Side-chain swaps in an antibody Fv directed at YjaB

A tyrosine on one helix of YjaB, a putative bacterial N-acetyltransferase, lay at the heart of the site considered here. Around it, helices and strands formed a largely nonpolar surface bordered by acidic and amide side chains.

The target sequence was: MIRKFETRDTESIVDVWLSASKLAHPFLSDSFLKKETDNVRNLYLPNAETWVADVDGSVVGFIALLGNEVGGLFVDPHFHGRKLGKALVDQAVSLHGLIELEVFKHNKIGRKFYARYGFEKISEGYNDMSEQFVLRLRYSA

The starting antibody Fv was: VH: QITLKESGPTLVKPTQTLTLTCTFSGFSYSPFGFFESWIRQPPGKALEWLASIVWANAKVYNPSLKSRLTVTKDTSKNQVVLTMTNMDPVDTATYYCARLDTTGLPYWGQGTLVTVSS VL: DIQMTQSPSSLSTSVGDRVTITCRASQDINNKLAWYQQKPGKAPKLLIYDASKLESGVASRFSGSGSGTDFTFTISSLQPEDVATYFCQQYHTLLLTFGQGTKLEIK

Here is the predicted structure of the unmutated complex.
Amino acid sequence: MIRKFETRDTESIVDVWLSASKLAHPFLSDSFLKKETDNVRNLYLPNAETWVADVDGSVVGFIALLGNEVGGLFVDPHFHGRKLGKALVDQAVSLHGLIELEVFKHNKIGRKFYARYGFEKISEGYNDMSEQFVLRLRYSA
Amino acid sequence: QITLKESGPTLVKPTQTLTLTCTFSGFSYSPFGFFESWIRQPPGKALEWLASIVWANAKVYNPSLKSRLTVTKDTSKNQVVLTMTNMDPVDTATYYCARLDTTGLPYWGQGTLVTVSS
Amino acid sequence: DIQMTQSPSSLSTSVGDRVTITCRASQDINNKLAWYQQKPGKAPKLLIYDASKLESGVASRFSGSGSGTDFTFTISSLQPEDVATYFCQQYHTLLLTFGQGTKLEIK
Repeated sequence: MIRKFETRDTESIVDVWLSASKLAHPFLSDSFLKKETDNVRNLYLPNAETWVADVDGSVVGFIALLGNEVGGLFVDPHFHGRKLGKALVDQAVSLHGLIELEVFKHNKIGRKFYARYGFEKISEGYNDMSEQFVLRLRYSA
Repeated sequence: QITLKESGPTLVKPTQTLTLTCTFSGFSYSPFGFFESWIRQPPGKALEWLASIVWANAKVYNPSLKSRLTVTKDTSKNQVVLTMTNMDPVDTATYYCARLDTTGLPYWGQGTLVTVSS
Repeated sequence: DIQMTQSPSSLSTSVGDRVTITCRASQDINNKLAWYQQKPGKAPKLLIYDASKLESGVASRFSGSGSGTDFTFTISSLQPEDVATYFCQQYHTLLLTFGQGTKLEIK
């Protein structure tokens, strides 16, 4: 179920990212999403440690890391409620022991998931680039 | 409108630690954060990439200089800080900050010349 | 690390001439290569990205080609304002590397 990313998974990951981002971040414009799709395909995936949730041959979720930093955690909304987000984070924690990430203060879905998982807020600040308040979260096994 | 500007000392003595600040504004909104790179160029010589911050806070360093480099982000000030320890006259260069994206490095600061001499 | 070998290191030619600069990567970088122009005392300026795509506002006399390991940058007809140093750079990985540069002068 949880396995390492392979290059053939790239377009499935883009699709998951788009679906999850539209649900979790409804304020994002189409032009932003198009640009970030390019970043996911061409910057993030070639340079990240990525684990995928494979359900019956379909990639429906992923977690991407650089070291102990989680750059992204996304699950296809149609597959929410199956503990796939937990399984992806469990894989990252098992490999790294301690992981950190940032989440937008207004991202209700993500914040609820991370709180339930046991992440602790270690700081909060305004990010001028995103024009959003962000929370820095940490989990130690 | 994206802007970047380097600030910090222009003269450093050998063995001292260099601290440079990149102040930025006008970046496109991104839930992954931003991409900033530090690059240096000794007078008349090639560009050398030093370090980047990508995503929210992930750091990548030039392997040949990794033991001397630290990059940190201060989101409250829109700043990225480069620290380089044990400076030597061979480290005399113009230091640039630049934005990294899928087209490479489309935005650069003006650069700041740092001279390392006694 | 991916090494970028750029040739020639310097070039002196006449206004109106065709200029060709090459860049070779030590590994396959697909098309993730950029070309920059740098004038004395100034930061580099992006001209070409993804090996062949012209950055917005860049003159059409500049072009690039190649993929994999071998890349070419061309100025179809050299103009006086094109006197500069030109660099290639790979961004296939986040461990960014530059060619050593080509200094272009007019005879």

Residues were numbered sequentially along each chain, without an antibody numbering scheme, and the antibody's are marked heavy or light. All structures and outcomes were computed, with each verdict resting on a model's assessment of the predicted interface and none on an experiment. Each mutant was made from the best design so far, the incumbent, and compared with it.

The first mutant changed heavy threonine 102 to serine in CDR-H3. The threonine had hydrogen-bonded to target Asp38 and also rested against Asn39, Asn42 and Leu43. Predicted affinity rose sharply, and the mutant became the incumbent. The serine touched only target Asp38 and Asn39, but made two hydrogen bonds to the latter, one through the backbone. Elsewhere, heavy Leu100 reached target Leu43, while heavy Lys73 lost a salt bridge to target Glu102. Removing the threonine's methyl branch may have let the loop settle more comfortably against the helix.

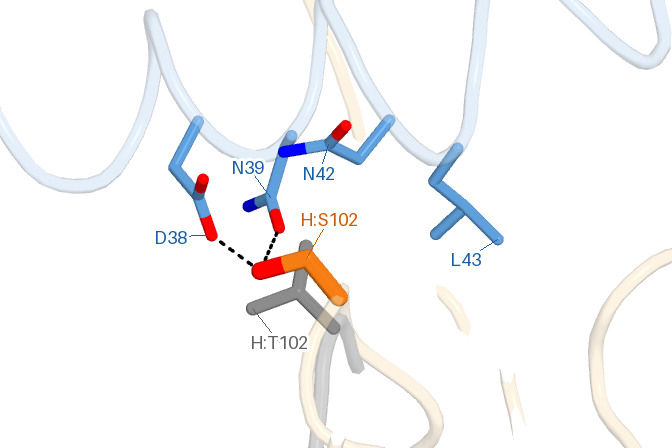
Heavy threonine 102 to serine, with the old side chain in gray, the new one in orange, and target Asp38, Asn39, Asn42 and Leu43 in blue. Here and below, any dashes link polar atoms that lie close in one sampled model; the text counts only contacts that most of the models share.

In CDR-H1, a swap of heavy tyrosine 29 to isoleucine replaced a ring that lay against target Phe104 and Ser130. It was predicted to be strongly deleterious and was dropped. The isoleucine reached the same two residues, but the antibody shifted on the target and lost contacts with target Asn127 and Asp38. A short, branched side chain probably could not support the arrangement that a flat ring allowed.

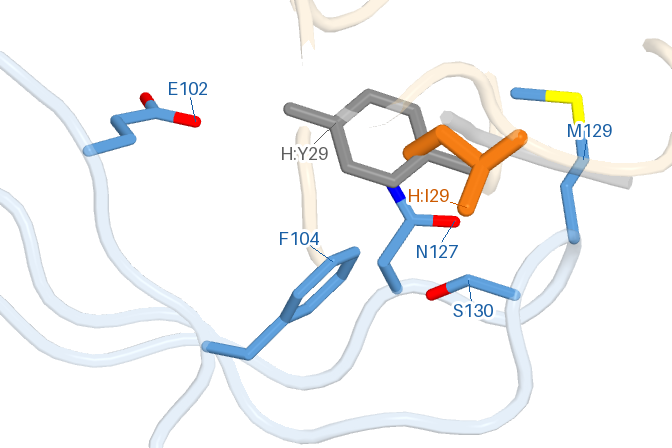
Heavy tyrosine 29 to isoleucine, near target Phe104, Met129 and Ser130.

Two swaps came together next, heavy phenylalanine 35 to isoleucine in CDR-H1 and heavy tryptophan 55 to phenylalanine in CDR-H2. The old phenylalanine had touched target Leu43 and Tyr44, and the tryptophan had covered target Ala48, Ala64, Leu65, Leu66 and Gly71. The pair was predicted to be helpful, and both swaps were carried forward. Heavy Ile35 kept its predecessor's partners, while heavy Phe55 gave up the two alanines and met target Tyr44. Two smaller hydrophobic groups may have fitted better around that tyrosine, although this mutant alone could not divide the credit.

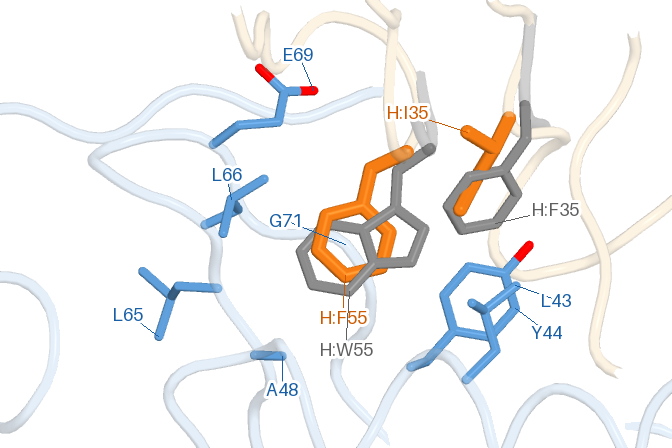
Heavy phenylalanine 35 to isoleucine and tryptophan 55 to phenylalanine, with target Leu43, Tyr44, Leu65, Leu66 and Gly71.

Changing heavy phenylalanine 55 to threonine put a small polar group where the ring had met target Tyr44, Leu65, Leu66 and Gly71. Predicted affinity fell steeply, so the phenylalanine stayed. The threonine hydrogen-bonded to target Glu69 but touched none of the former partners, and neighboring heavy Ala56 and Asn57 lost contacts too. New polar bonds apparently could not repay the loss of nonpolar packing.

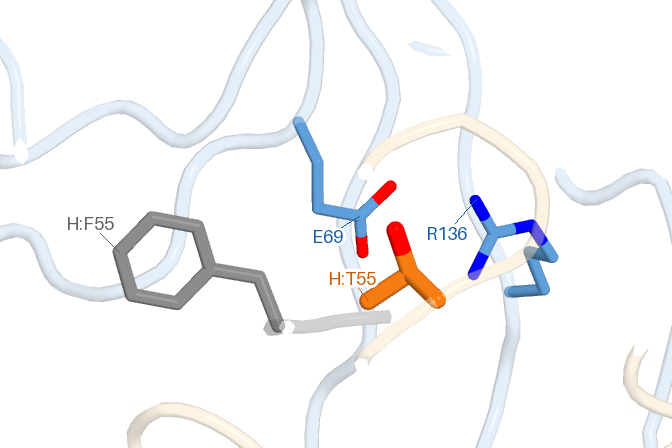
Heavy phenylalanine 55 to threonine beside target Glu69 and Arg136, with the old binder laid onto the new pose.

The next swap was heavy serine 28 to proline, at a CDR-H1 position that leaned on target Phe32. This was predicted to be beneficial, and the mutant took over as incumbent. The proline kept that contact, and nearby heavy Pro31 gained one with target Leu28. Because proline restricts the backbone, it may have steadied the loop in a suitable shape while offering a nonpolar surface to the aromatic ring.

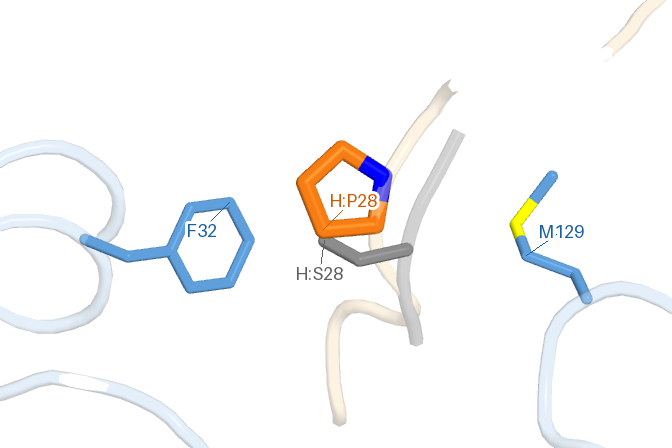
Heavy serine 28 to proline, with target Phe32 and Met129.

Another mutant combined heavy asparagine 57 to arginine in CDR-H2 with light leucine 94 to proline in CDR-L3. The asparagine had made a backbone hydrogen bond to target Glu69 and touched Arg136, while the leucine had lain against target Asn47 and made a backbone hydrogen bond to it. Together the swaps were predicted to be harmful, and neither was kept. The arginine formed a salt bridge with target Glu102 but brought its positive charge close to target Arg136. The proline still touched target Asn47, yet both backbone bonds were gone. Repulsion, the missing bonds or both could have been responsible.

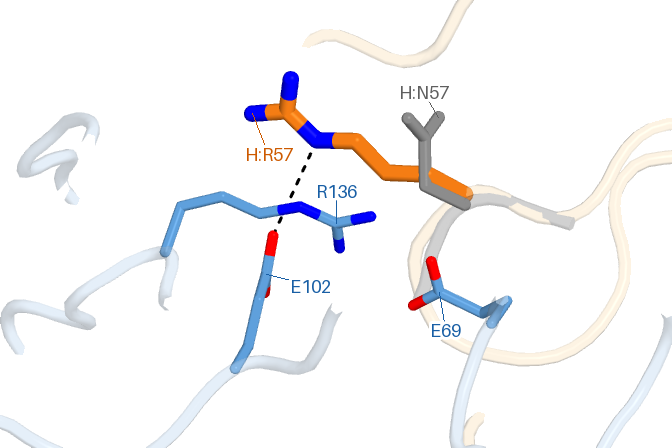
Heavy asparagine 57 to arginine, among target Glu69, Glu102 and Arg136.

Heavy proline 31 to isoleucine altered a CDR-H1 residue nestled against target Trp17, His25 and Leu28. Predicted affinity fell, and the incumbent stood. The isoleucine retained all three partners and added target Phe74, but heavy Pro28 and Ser30 lost their packing against target Phe32 and Glu36, respectively. The proline's value may therefore have lain in positioning its neighbors.

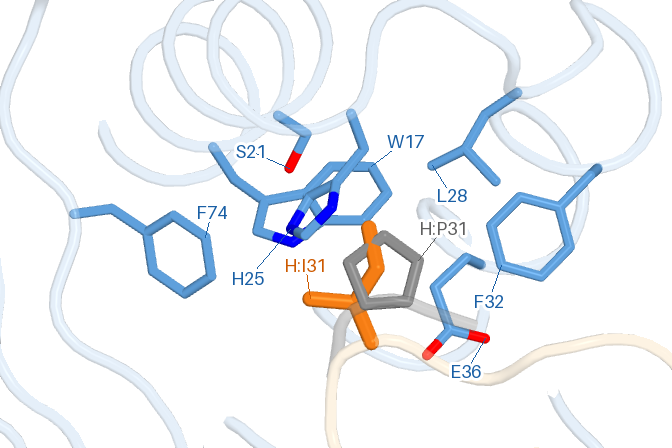
Heavy proline 31 to isoleucine, with target Trp17, His25, Leu28 and Phe74.

A swap of light leucine 94 to lysine returned to the residue that packed against target Asn47 and bonded to it through the backbone. The change was predicted to be very harmful and was discarded. The backbone bond survived, but the side chain now lay on target Leu66, and heavy Pro31 lost touch with target Leu28. Leaving the asparagine and placing a charged residue beside a nonpolar one were plausible costs.

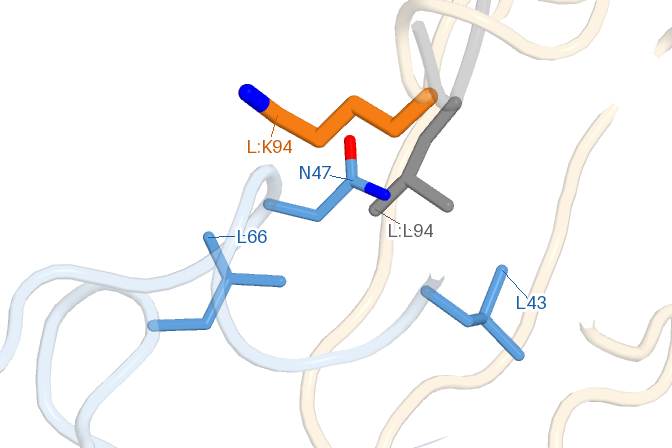
Light leucine 94 to lysine, near target Leu43, Asn47 and Leu66.

Back in CDR-H1, heavy phenylalanine 34 to leucine replaced a ring resting on target Met129. The predicted effect was neutral, and the incumbent was retained. Leucine touched the same methionine, which suggested that an aliphatic group could serve there as well as an aromatic one.

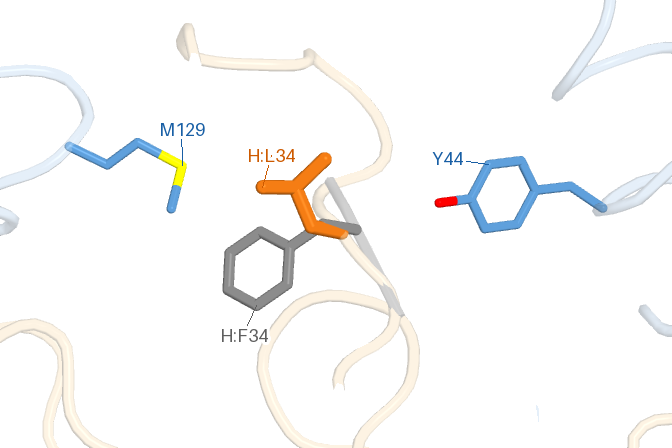
Heavy phenylalanine 34 to leucine, with target Tyr44 and Met129.

Light histidine 92 to glutamine changed a CDR-L3 residue that only grazed target Asn47. Predicted affinity held about level, and the histidine remained. The glutamine was equally peripheral, so neither side chain seemed to contribute much.

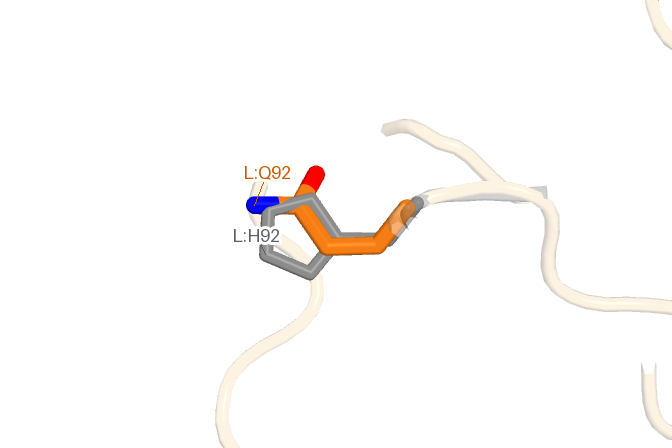
Light histidine 92 to glutamine, with no target residue close enough to be drawn.

Heavy glycine 33 to alanine was then paired with heavy serine 102 to asparagine. The glycine, in CDR-H1, had made a backbone hydrogen bond to target Tyr44, and the serine had touched target Asp38 and bonded twice to Asn39. The combination was predicted to be harmless but offered no gain and was not adopted. The alanine met target Glu36 in place of bonding to Tyr44, and heavy Tyr29 changed partners. The asparagine kept the serine's packing and its backbone bond only. Unless the swaps offset each other, the serine's second bond was dispensable, and its advantage over threonine may have come from having no branch next to the backbone.

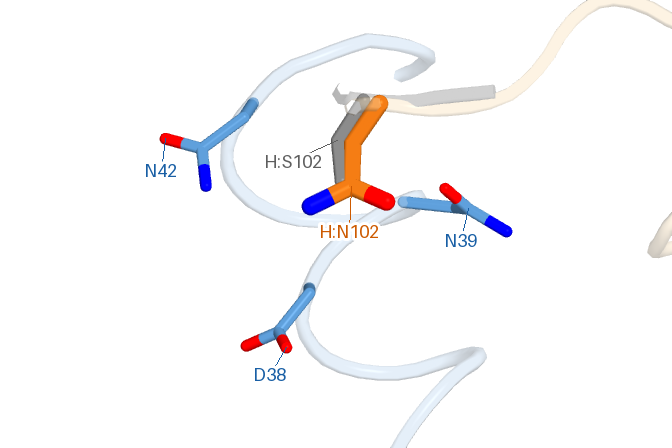
Heavy serine 102 to asparagine, beside target Asp38, Asn39 and Asn42.

With heavy tyrosine 29 to phenylalanine, a hydroxyl was removed from a ring that by then touched target His25, Phe104, Met129 and Ser130. This swap was predicted to be neutral, leaving the incumbent in place. The phenylalanine kept all but the methionine and added target Phe27 and Leu28. Set beside the isoleucine mutant, it implied that the ring mattered much more than the hydroxyl.

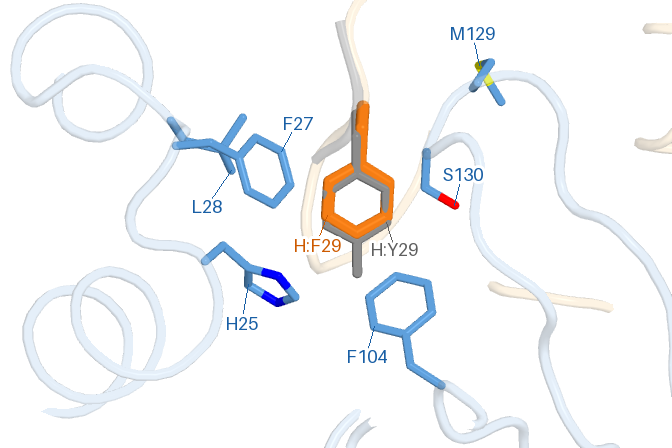
Heavy tyrosine 29 to phenylalanine, among target His25, Phe27, Leu28, Phe104, Met129 and Ser130.

Heavy phenylalanine 55 to tryptophan restored the starting residue at the position facing target Tyr44, Leu65, Leu66 and Gly71. Predicted affinity scarcely moved, and phenylalanine was kept. The tryptophan covered the same residues plus target Ala48. Either ring evidently suited this patch, which pointed to heavy Ile35 as the likelier source of the earlier paired gain.

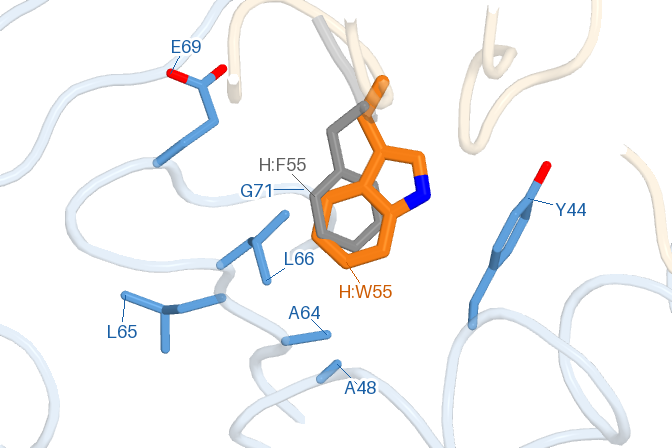
Heavy phenylalanine 55 to tryptophan, with target Tyr44, Ala48, Leu65, Leu66 and Gly71.

A further mutant joined heavy proline 28 to aspartate with heavy alanine 58 to leucine. The proline had rested on target Phe32, and the alanine, in CDR-H2, on target Leu66 and Glu69. A large fall in predicted affinity followed, and both swaps were set aside. The aspartate still touched target Phe32, but heavy Ser30 and Pro31 lost packing contacts, and the leucine reached only target Leu66. A loosened CDR-H1, a charge beside an aromatic ring or excess bulk in CDR-H2 might each have contributed, and the two swaps were not tested separately.

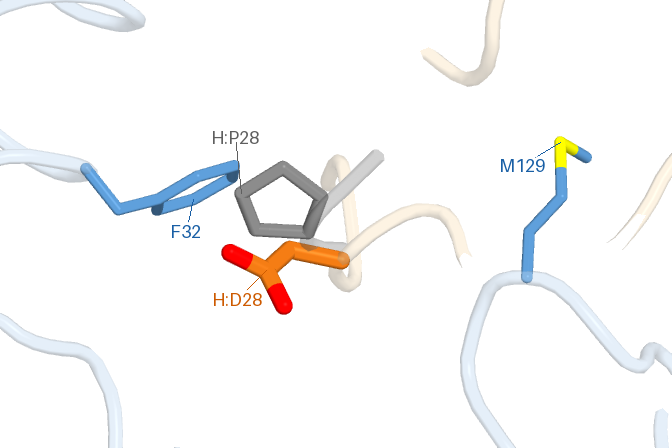
Heavy proline 28 to aspartate, near target Phe32 and Met129.

In CDR-H3, heavy arginine 99 to tryptophan replaced a side chain that hardly reached target Met129. It was predicted to be harmless, though it did not displace the incumbent. The tryptophan did pack against the methionine, and the contacts did not explain why this brought no benefit.

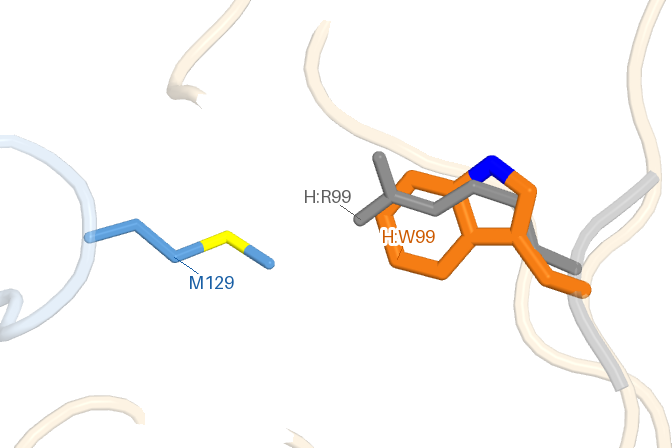
Heavy arginine 99 to tryptophan, beside target Met129.

Heavy phenylalanine 55 to valine exchanged the ring lying on target Tyr44, Leu65, Leu66 and Gly71 for a small hydrophobic group. The swap was predicted to be severely deleterious and was rejected. Of those four partners, valine reached only the glycine. Since threonine had fared similarly and both rings had served, nonpolar character alone seemed insufficient without the breadth to span the patch.

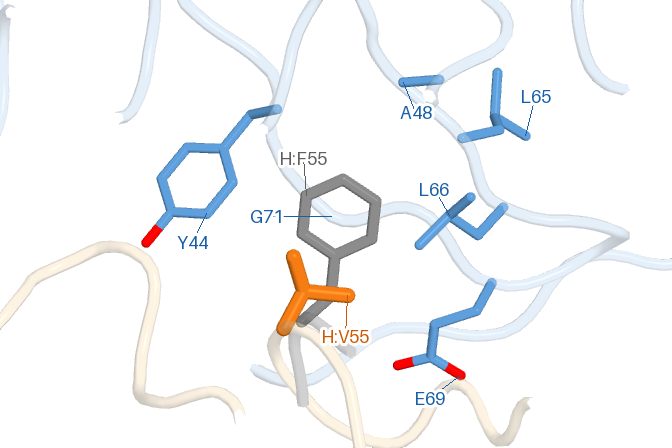
Heavy phenylalanine 55 to valine, with target Tyr44, Leu65, Leu66 and Gly71.

The best design overall carried four swaps, all in the heavy chain: serine 28 to proline, phenylalanine 35 to isoleucine, tryptophan 55 to phenylalanine and threonine 102 to serine. Its predicted affinity was far above that of the start, and its interface was modelled with confidence.

Its sequence was: VH: QITLKESGPTLVKPTQTLTLTCTFSGFPYSPFGFIESWIRQPPGKALEWLASIVFANAKVYNPSLKSRLTVTKDTSKNQVVLTMTNMDPVDTATYYCARLDSTGLPYWGQGTLVTVSS VL: DIQMTQSPSSLSTSVGDRVTITCRASQDINNKLAWYQQKPGKAPKLLIYDASKLESGVASRFSGSGSGTDFTFTISSLQPEDVATYFCQQYHTLLLTFGQGTKLEIK

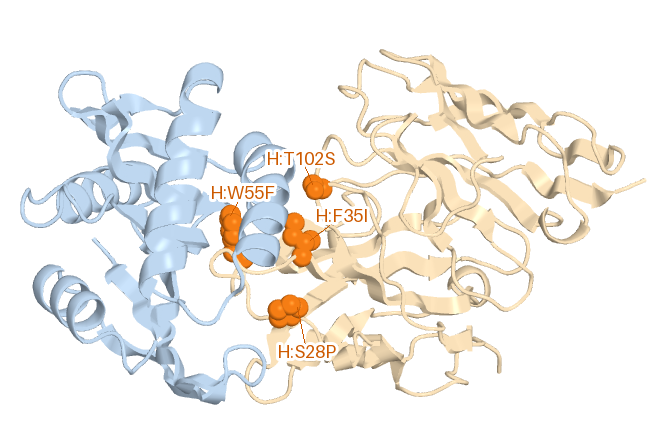
The whole final complex, with the target in pale blue, the antibody in pale orange and the side chains that differ from the start as orange spheres.

Taken together, the predictions favored an interface carried mainly by the heavy chain, with aromatic rings at two positions. Heavy 55 needed phenylalanine or tryptophan across target Tyr44, Leu65, Leu66 and Gly71, and heavy 29 needed tyrosine or phenylalanine near target Phe104. They also favored prolines at heavy 28 and 31, probably isoleucine at heavy 35 against target Leu43 and Tyr44, a small polar residue such as serine at heavy 102 beside target Asn39, and leucine at light 94 against target Asn47. Heavy Phe32 sat among target Trp17, Val40, Tyr44 and Phe74 but was never varied, whereas heavy 34, heavy 99 and light 92 each tolerated the one alternative tried.

The predictions disfavored small branched residues in place of the rings at heavy 29 and 55, isoleucine at heavy 31, threonine at heavy 102 and lysine at light 94. Less certainly, because they were seen only in pairs, they argued against aspartate at heavy 28, leucine at heavy 58, proline at light 94 and a positive charge at heavy 57 beside target Arg136.